# Designing a nanobody against an Rhs protein

The target is the type IV secretion protein Rhs from Pseudomonadota, possibly a single domain of it.

Target sequence: MPESQASCTKDSEVDKNIREARNHYNPFWFYDQVRNKGPWDYKQQGAQYQDLGNFNYGATGAAFGFPDTILYRMAGWAQRQAGTSKPAWGHPLGSSPYGDDPDDQEQIRHGIEYARCRCPS

Starting nanobody, numbered sequentially along the chain: QVQLVESGGGLVRPGGSLRLSCAASGSISSLNAMGWYRQAPGKQRELVARIYDFGIPIYADSVKGRFTISRDNAKNAVYLQMNSLKPEDTAVYYCNARRRLRGRIDYWGQGTQVTVSS

All structures and binding outcomes here are computer predictions, with nothing measured in the laboratory.

## 1. Design with F54->I

Binder F54, in CDR2, rests against target D51, L52 and F55. Would you expect F54->I to help the nanobody engage the target?

Prediction: No, it should greatly hinder engagement, so the starting nanobody remains the working design. No reliable bound arrangement emerges. Isoleucine is hydrophobic too, but its shorter, branched shape probably cannot cover this helical patch as a flat ring does.

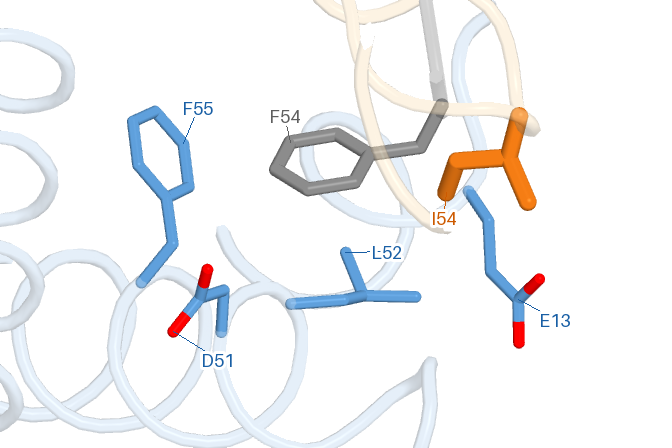
Binder F54->I beside target E13, D51, L52 and F55, with the old side chain in gray, the new one in orange and target residues in blue. Throughout, dashed lines are the polar contacts of just the one model drawn; the text follows the consensus of the predictions, so the two can differ.

## 2. Design with F54->Y

This mutation adds a hydroxyl to the ring that meets target D51, L52 and F55. True or false: F54->Y makes the nanobody a weaker predicted binder.

Prediction: True, and the mutation is dropped. Y54 keeps those contacts and hydrogen-bonds to target Q107, but the nanobody shifts. Binder Y52 and I58 lose target F55, and binder I56 loses target V14. Accommodating the hydroxyl seems to cost more than the new bond repays.

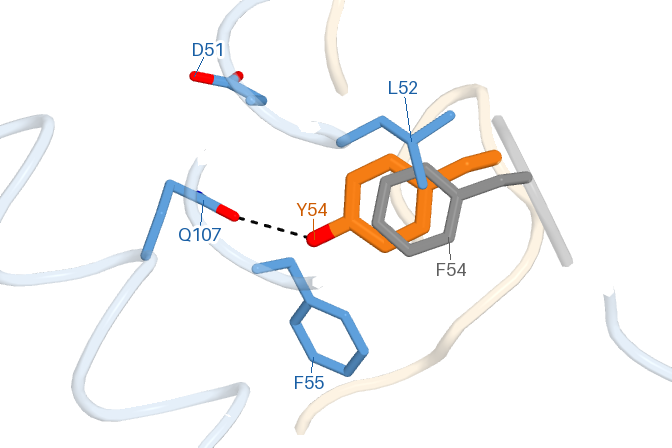
Binder F54->Y beside target D51, L52, F55 and Q107.

## 3. Design with F54->L

Leucine offers target D51, L52 and F55 an aliphatic side chain in place of the ring. Explain how F54->L changes predicted binding.

Prediction: It erodes binding severely, and F54 stays. The nanobody cannot be placed with confidence. Leucine branches farther from the backbone than isoleucine, so the branch point alone is unlikely to explain the earlier loss.

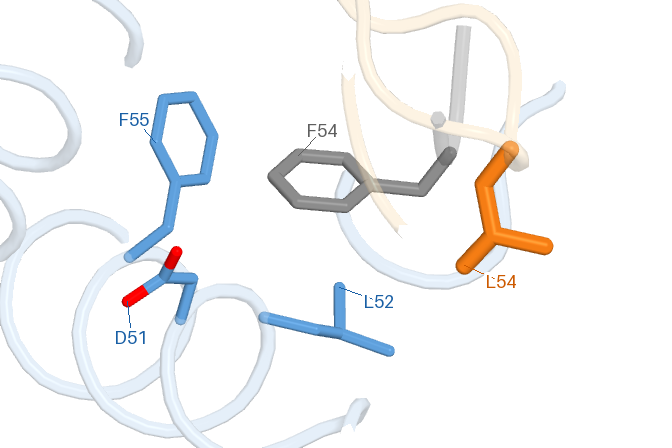
Binder F54->L beside target D51, L52 and F55.

## 4. Design with F54->P

Proline replaces the same aromatic contact with target D51, L52 and F55. Would you expect F54->P to help engagement?

Prediction: No, it should hinder engagement badly, and it is set aside. No dependable complex forms in the calculation. Proline has little reach and restricts the backbone, so it may both vacate the patch and distort CDR2.

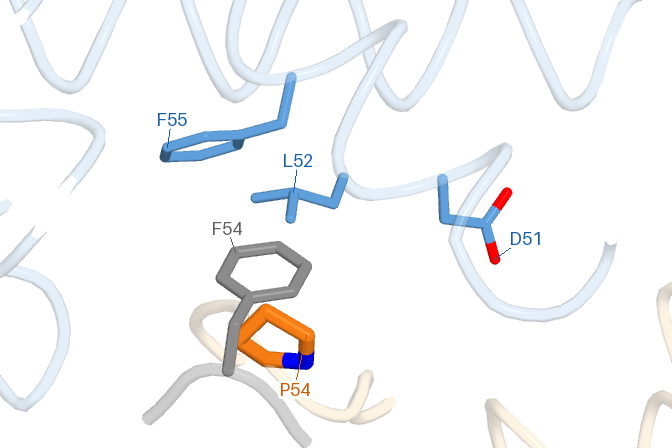
Binder F54->P beside target D51, L52 and F55.

## 5. Design with Y59->F

Binder Y59, in CDR2, only grazes target S7. True or false: Y59->F weakens predicted binding.

Prediction: False; binding barely shifts, and the working design keeps Y59. F59 lies against target A6 and S7, while binder R98 and R100 gain salt bridges to target D103. These additions bring no clear benefit, and the hydroxyl appears dispensable.

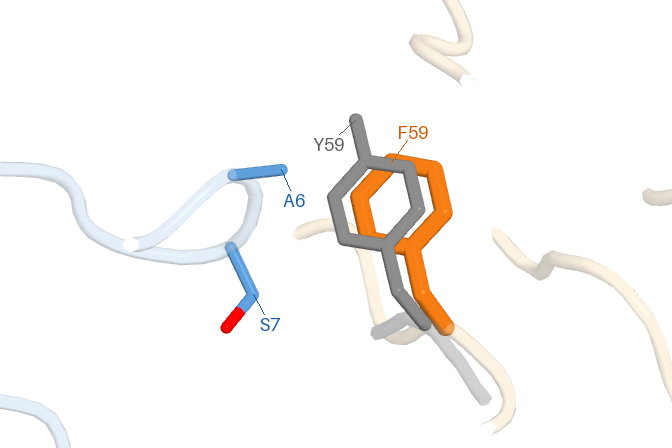
Binder Y59->F beside target A6 and S7.

## 6. Design with F54->M

Methionine brings a long, flexible chain to the place where binder F54 meets target D51, L52 and F55. How does F54->M change predicted binding?

Prediction: It erodes binding sharply and is not kept. The nanobody's position on the target becomes uncertain. Even an adaptable hydrophobic chain seems unable to stand in for the broad, rigid ring.

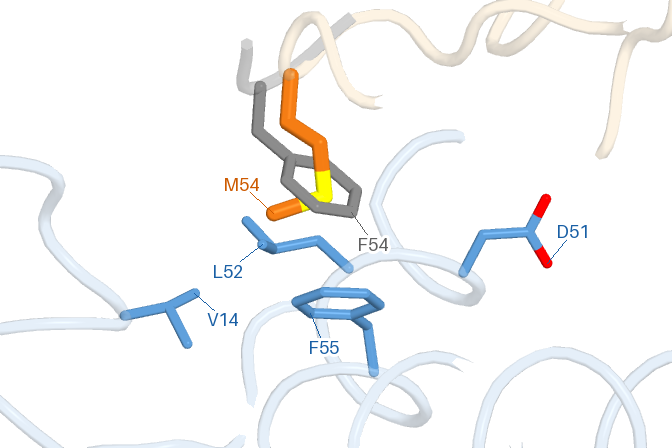
Binder F54->M beside target V14, D51, L52 and F55.

## 7. Design with Y59->I

Binder Y59 makes just a glancing contact with target S7. Would you expect Y59->I to help engagement?

Prediction: No, it should hinder engagement, so Y59 stays. I59 has no lasting target contact. Binder P57 gains packing with target S7, and binder R100 with target D51. However, binder N32 loses its hydrogen bond to the target Q48 backbone, binder R50 its salt bridge to target E106, and binder Y52 its packing with target F55. The harm looks indirect, perhaps from branching next to the CDR2 backbone.

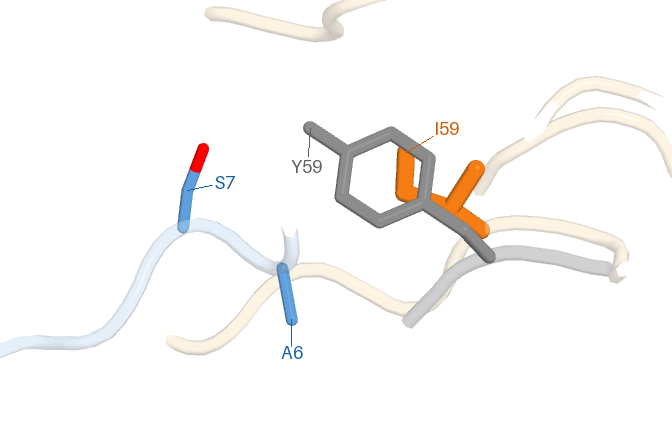
Binder Y59->I beside target A6 and S7.

## 8. Design with R98->K

Binder R98, in CDR3, forms a salt bridge with target E106. True or false: R98->K gives a weaker predicted binder.

Prediction: False; binding is about the same, and the working design is unchanged. K98 keeps the positive charge but finds no steady partner on the target, suggesting that this salt bridge contributes little.

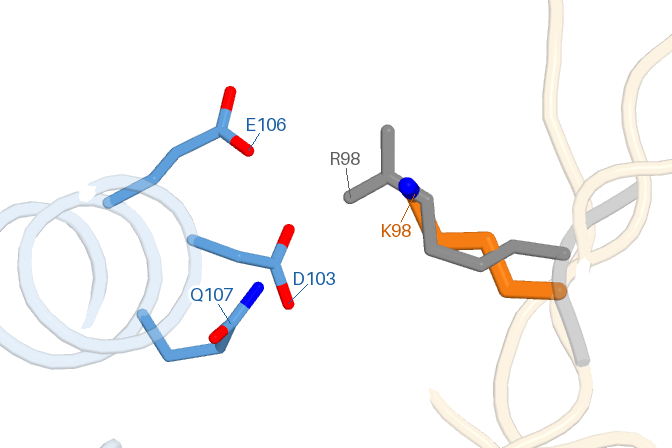
Binder R98->K beside target D103, E106 and Q107.

## 9. Design with Y52->L

Binder Y52, in CDR2, sits against target F55 and Q107 and hydrogen-bonds to target Q107 and H110. Explain briefly how Y52->L changes predicted binding.

Prediction: It erodes binding drastically, and Y52 is retained. No trustworthy placement is found. Leucine removes both the ring and the hydroxyl, so either loss, or both, could be responsible.

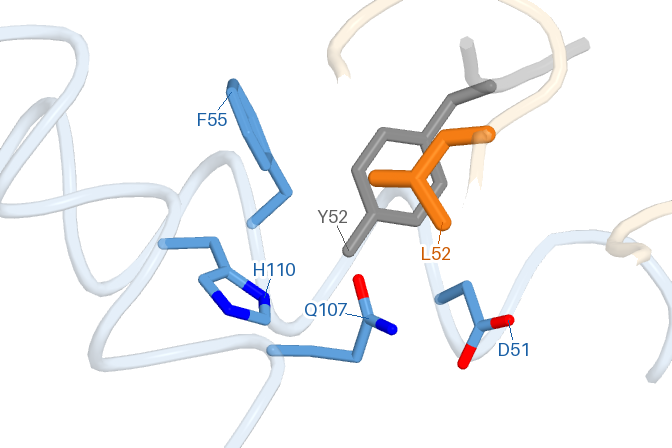
Binder Y52->L beside target D51, F55, Q107 and H110.

## 10. Design with I58->K

Binder I58, in CDR2, nestles against target F55 and H110. Would you expect I58->K to help engagement?

Prediction: No, it should hinder engagement, and I58 stays. K58 still touches target H110 and forms a salt bridge with target E113, while binder R104 gains one with target E106. But K58 gives up target F55 and approaches the positively charged target R109. Lost hydrophobic contact and repulsion probably outweigh the new charge pairs.

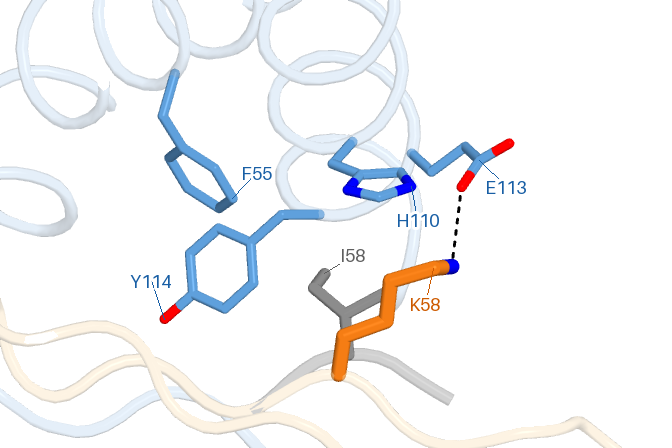
Binder I58->K beside target F55, H110, E113 and Y114.

## 11. Design with L101->F

Binder L101, in CDR3, brushes target loop residues A47 and Q48. True or false: L101->F weakens predicted binding.

Prediction: False; binding hardly moves, and the mutation is not adopted. F101 settles against target A47, but an alanine at the edge of the site probably offers too little surface to matter.

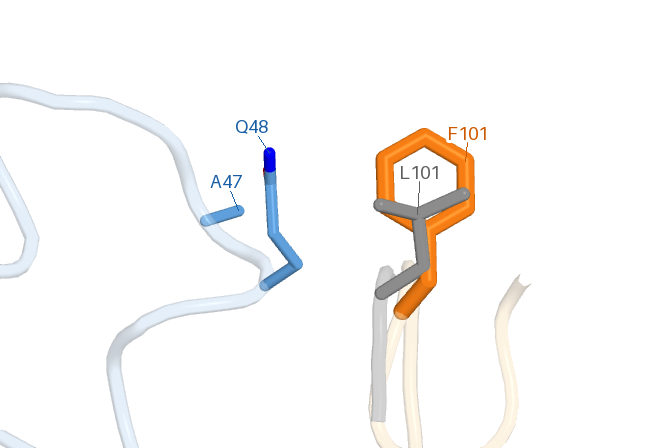
Binder L101->F beside target A47 and Q48.

## 12. Design with L101->Y

Tyrosine puts a ring and a hydroxyl where binder L101 skims target A47 and Q48. What does L101->Y do to predicted binding?

Prediction: It leaves binding essentially as is, and L101 remains. Y101 makes only faint contact with target A47. Three side chains now fare alike here, which suggests a tolerant, peripheral position.

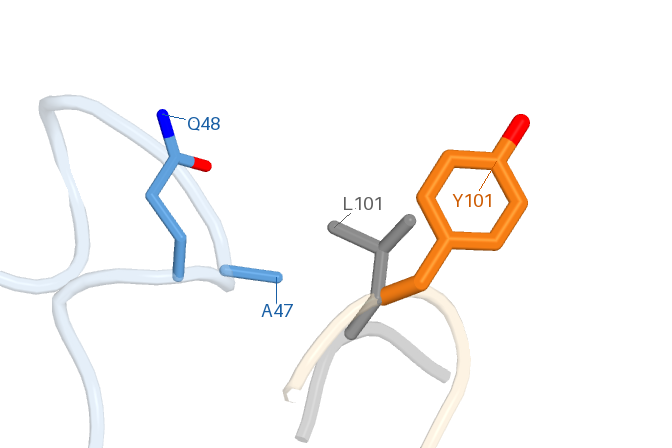
Binder L101->Y beside target A47 and Q48.

## 13. Design with R100->Y

Binder R100, in CDR3, lies against target Q50 and D103 and forms salt bridges with target D51, D101 and D104. Would you expect R100->Y to help engagement?

Prediction: Yes, it should help, and this becomes the working design. Y100 fits against target A47, Q50 and D51 and hydrogen-bonds to target D51 and D103. Binder R50 and R98 both leave target E106, the first for a hydrogen bond to target Q107 and the second for a salt bridge to target D51. Binder F54 also gains target V14.

Exposed salt bridges compete with water and can be worth less than they appear. Tyrosine plausibly suits this acidic patch by covering more of the adjoining surface while still supplying a polar partner.

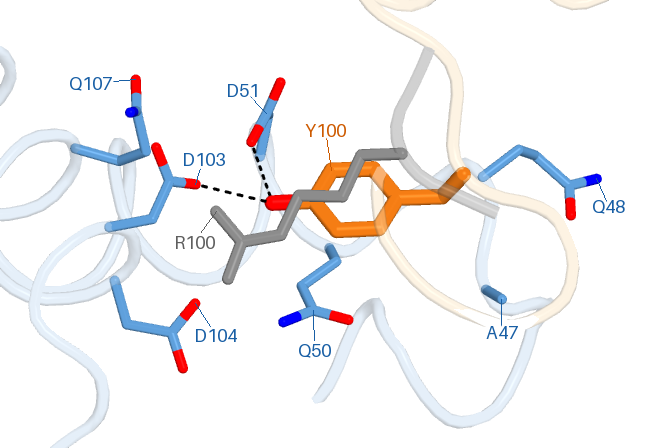
Binder R100->Y beside target A47, Q48, Q50, D51, D103, D104 and Q107.

## 14. Design with F54->Y alongside Y100

In the new working design, binder F54 contacts target V14, L52 and F55. True or false: F54->Y weakens predicted binding in this setting.

Prediction: True, and by a wide margin, so F54 stays. This time no credible bound arrangement is found. The hydroxyl is unfavorable in both backgrounds, perhaps because the largely hydrophobic site leaves little room for a polar tip.

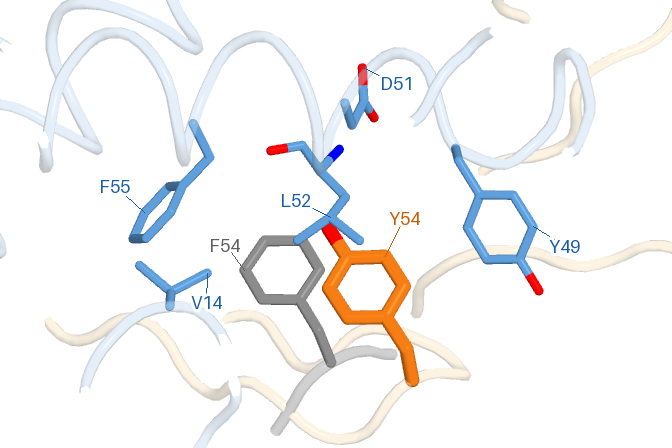
Binder F54->Y beside target V14, Y49, D51, L52 and F55.

## 15. Design with N32->F

Binder N32, in CDR1, hydrogen-bonds to the backbone of target Q48. Explain briefly how N32->F changes predicted binding.

Prediction: It erodes binding and is discarded. F32 leans on target Q48 but cannot make the side-chain hydrogen bond. Binder R104 gains a salt bridge to target D51, while binder Y52 and Y100 both lose their packing against it. The bulky ring may disturb the fit around that aspartate.

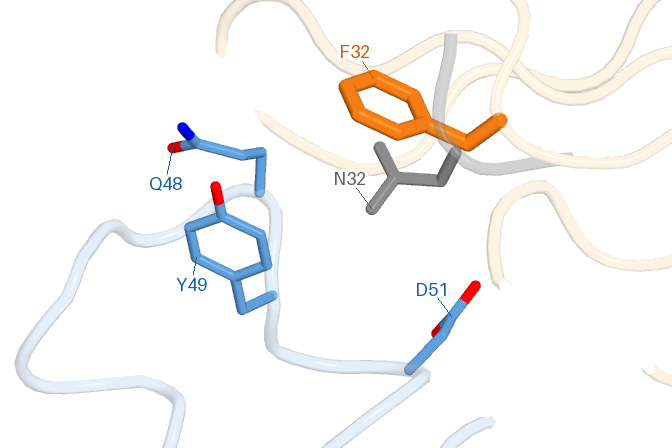
Binder N32->F beside target Q48, Y49 and D51.

## 16. Design with P57->N

Binder P57, in CDR2, has only fleeting contact with target A6, S7 and T9. Would you expect P57->N to help engagement?

Prediction: No, engagement seems unaffected, and P57 is kept. N57 just brushes target S7. Neither proline's rigidity nor its light contacts near the start of the target chain appear essential.

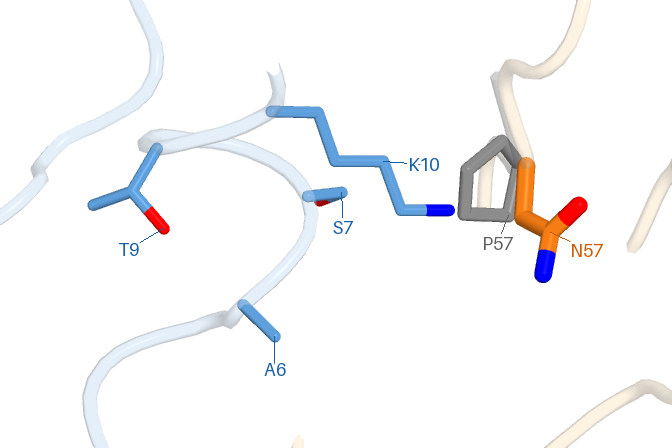
Binder P57->N beside target A6, S7, T9 and K10.

## 17. Design with R50->Y

Binder R50, in CDR2, now hydrogen-bonds to target Q107. True or false: R50->Y makes the nanobody a weaker predicted binder.

Prediction: True, so R50 stays. Y50 holds no consistent target contact, although binder Y52 gains packing with target Q107. Arginine's long, flexible chain probably delivers a hydrogen-bond donor where the stiffer tyrosine cannot.

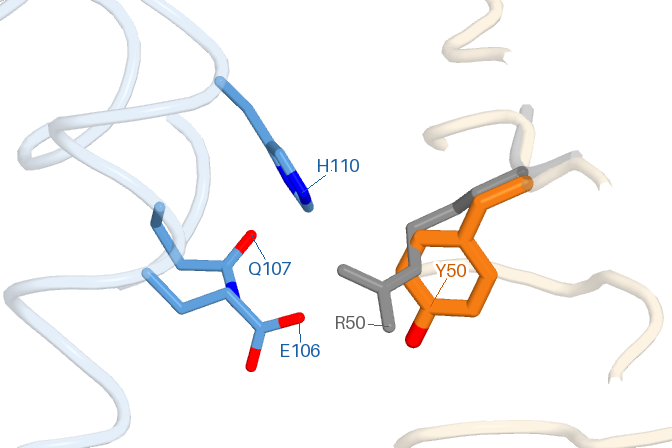
Binder R50->Y beside target E106, Q107 and H110.

## 18. Design with Y59->S

In the working design, binder Y59 makes only marginal contact with target A6. How does Y59->S change predicted binding?

Prediction: It leaves binding much as it is, and Y59 remains. S59 has no persistent target contact. A ring is apparently unnecessary here, so isoleucine's penalty in the earlier background may reflect its particular shape, though the contacts cannot establish that.

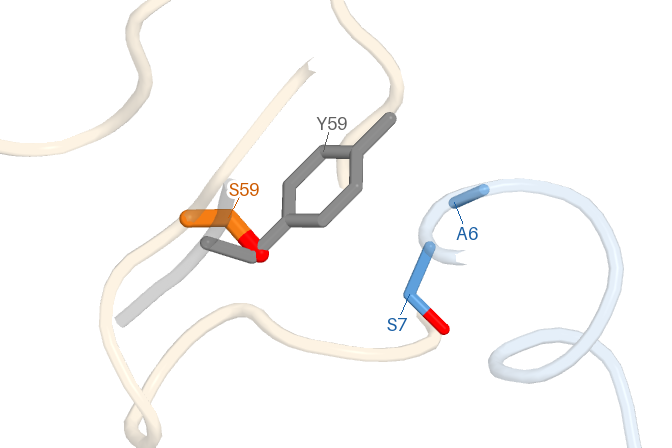
Binder Y59->S beside target A6 and S7.

## 19. Design with N32->S

Serine shortens the side chain with which binder N32 hydrogen-bonds to the target Q48 backbone. Would you expect N32->S to help engagement?

Prediction: Yes, it should help, and the mutation joins the working design. S32 trades that bond for one to target D51 and also sits snugly against it. A small hydroxyl-bearing side chain likely reaches the carboxylate without the crowding suspected for phenylalanine.

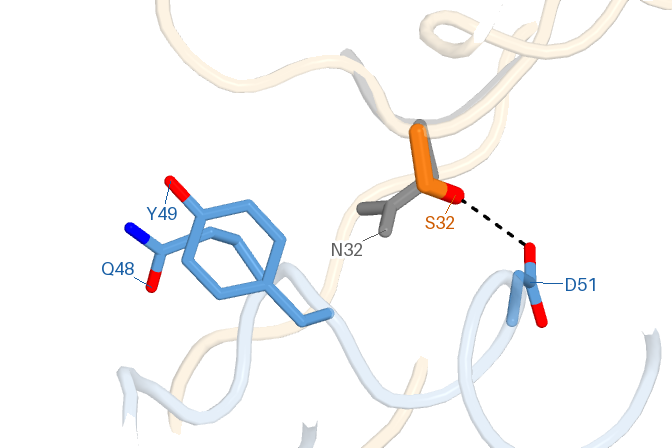
Binder N32->S beside target Q48, Y49 and D51.

## The best design and what the target favors

The best design carries N32->S + R100->Y. It is predicted to bind far better than the starting nanobody, with a confidently modelled interface.

Final sequence: QVQLVESGGGLVRPGGSLRLSCAASGSISSLSAMGWYRQAPGKQRELVARIYDFGIPIYADSVKGRFTISRDNAKNAVYLQMNSLKPEDTAVYYCNARRYLRGRIDYWGQGTQVTVSS

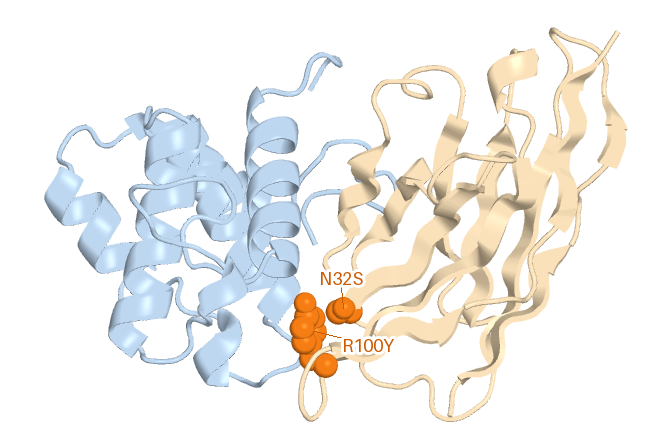
The final complex, with the target in pale blue, the binder in pale orange and side chains that differ from the start as orange spheres.

The predictions favor a hydrophobic CDR2 face around target F55. Binder F54 covers target V14, D51, L52 and F55, and no tested replacement matches it. Binder Y52 adds a second ring and a hydrogen bond to target Q107, which binder R50 also reaches. Binder I58 supplies nonpolar contact with target F55 and H110, and the untested I56 extends the patch to target S12, V14 and Y114.

At the acidic patch, the predictions favor well-fitted hydroxyls: a small serine at binder position 32 for target D51, and tyrosine at position 100 for target D51 and D103. Binder R98 and R104 provide salt bridges nearby, but added charge pairs do not reliably improve predicted binding. Binder positions 57, 59 and 101 offer no clear gain with the residues tried.

In the binder, the predictions argue against losing the ring at 52 or 54, adding a hydroxyl at 54, or placing a bulky ring at 32, tyrosine at 50, lysine at 58 or isoleucine at 59.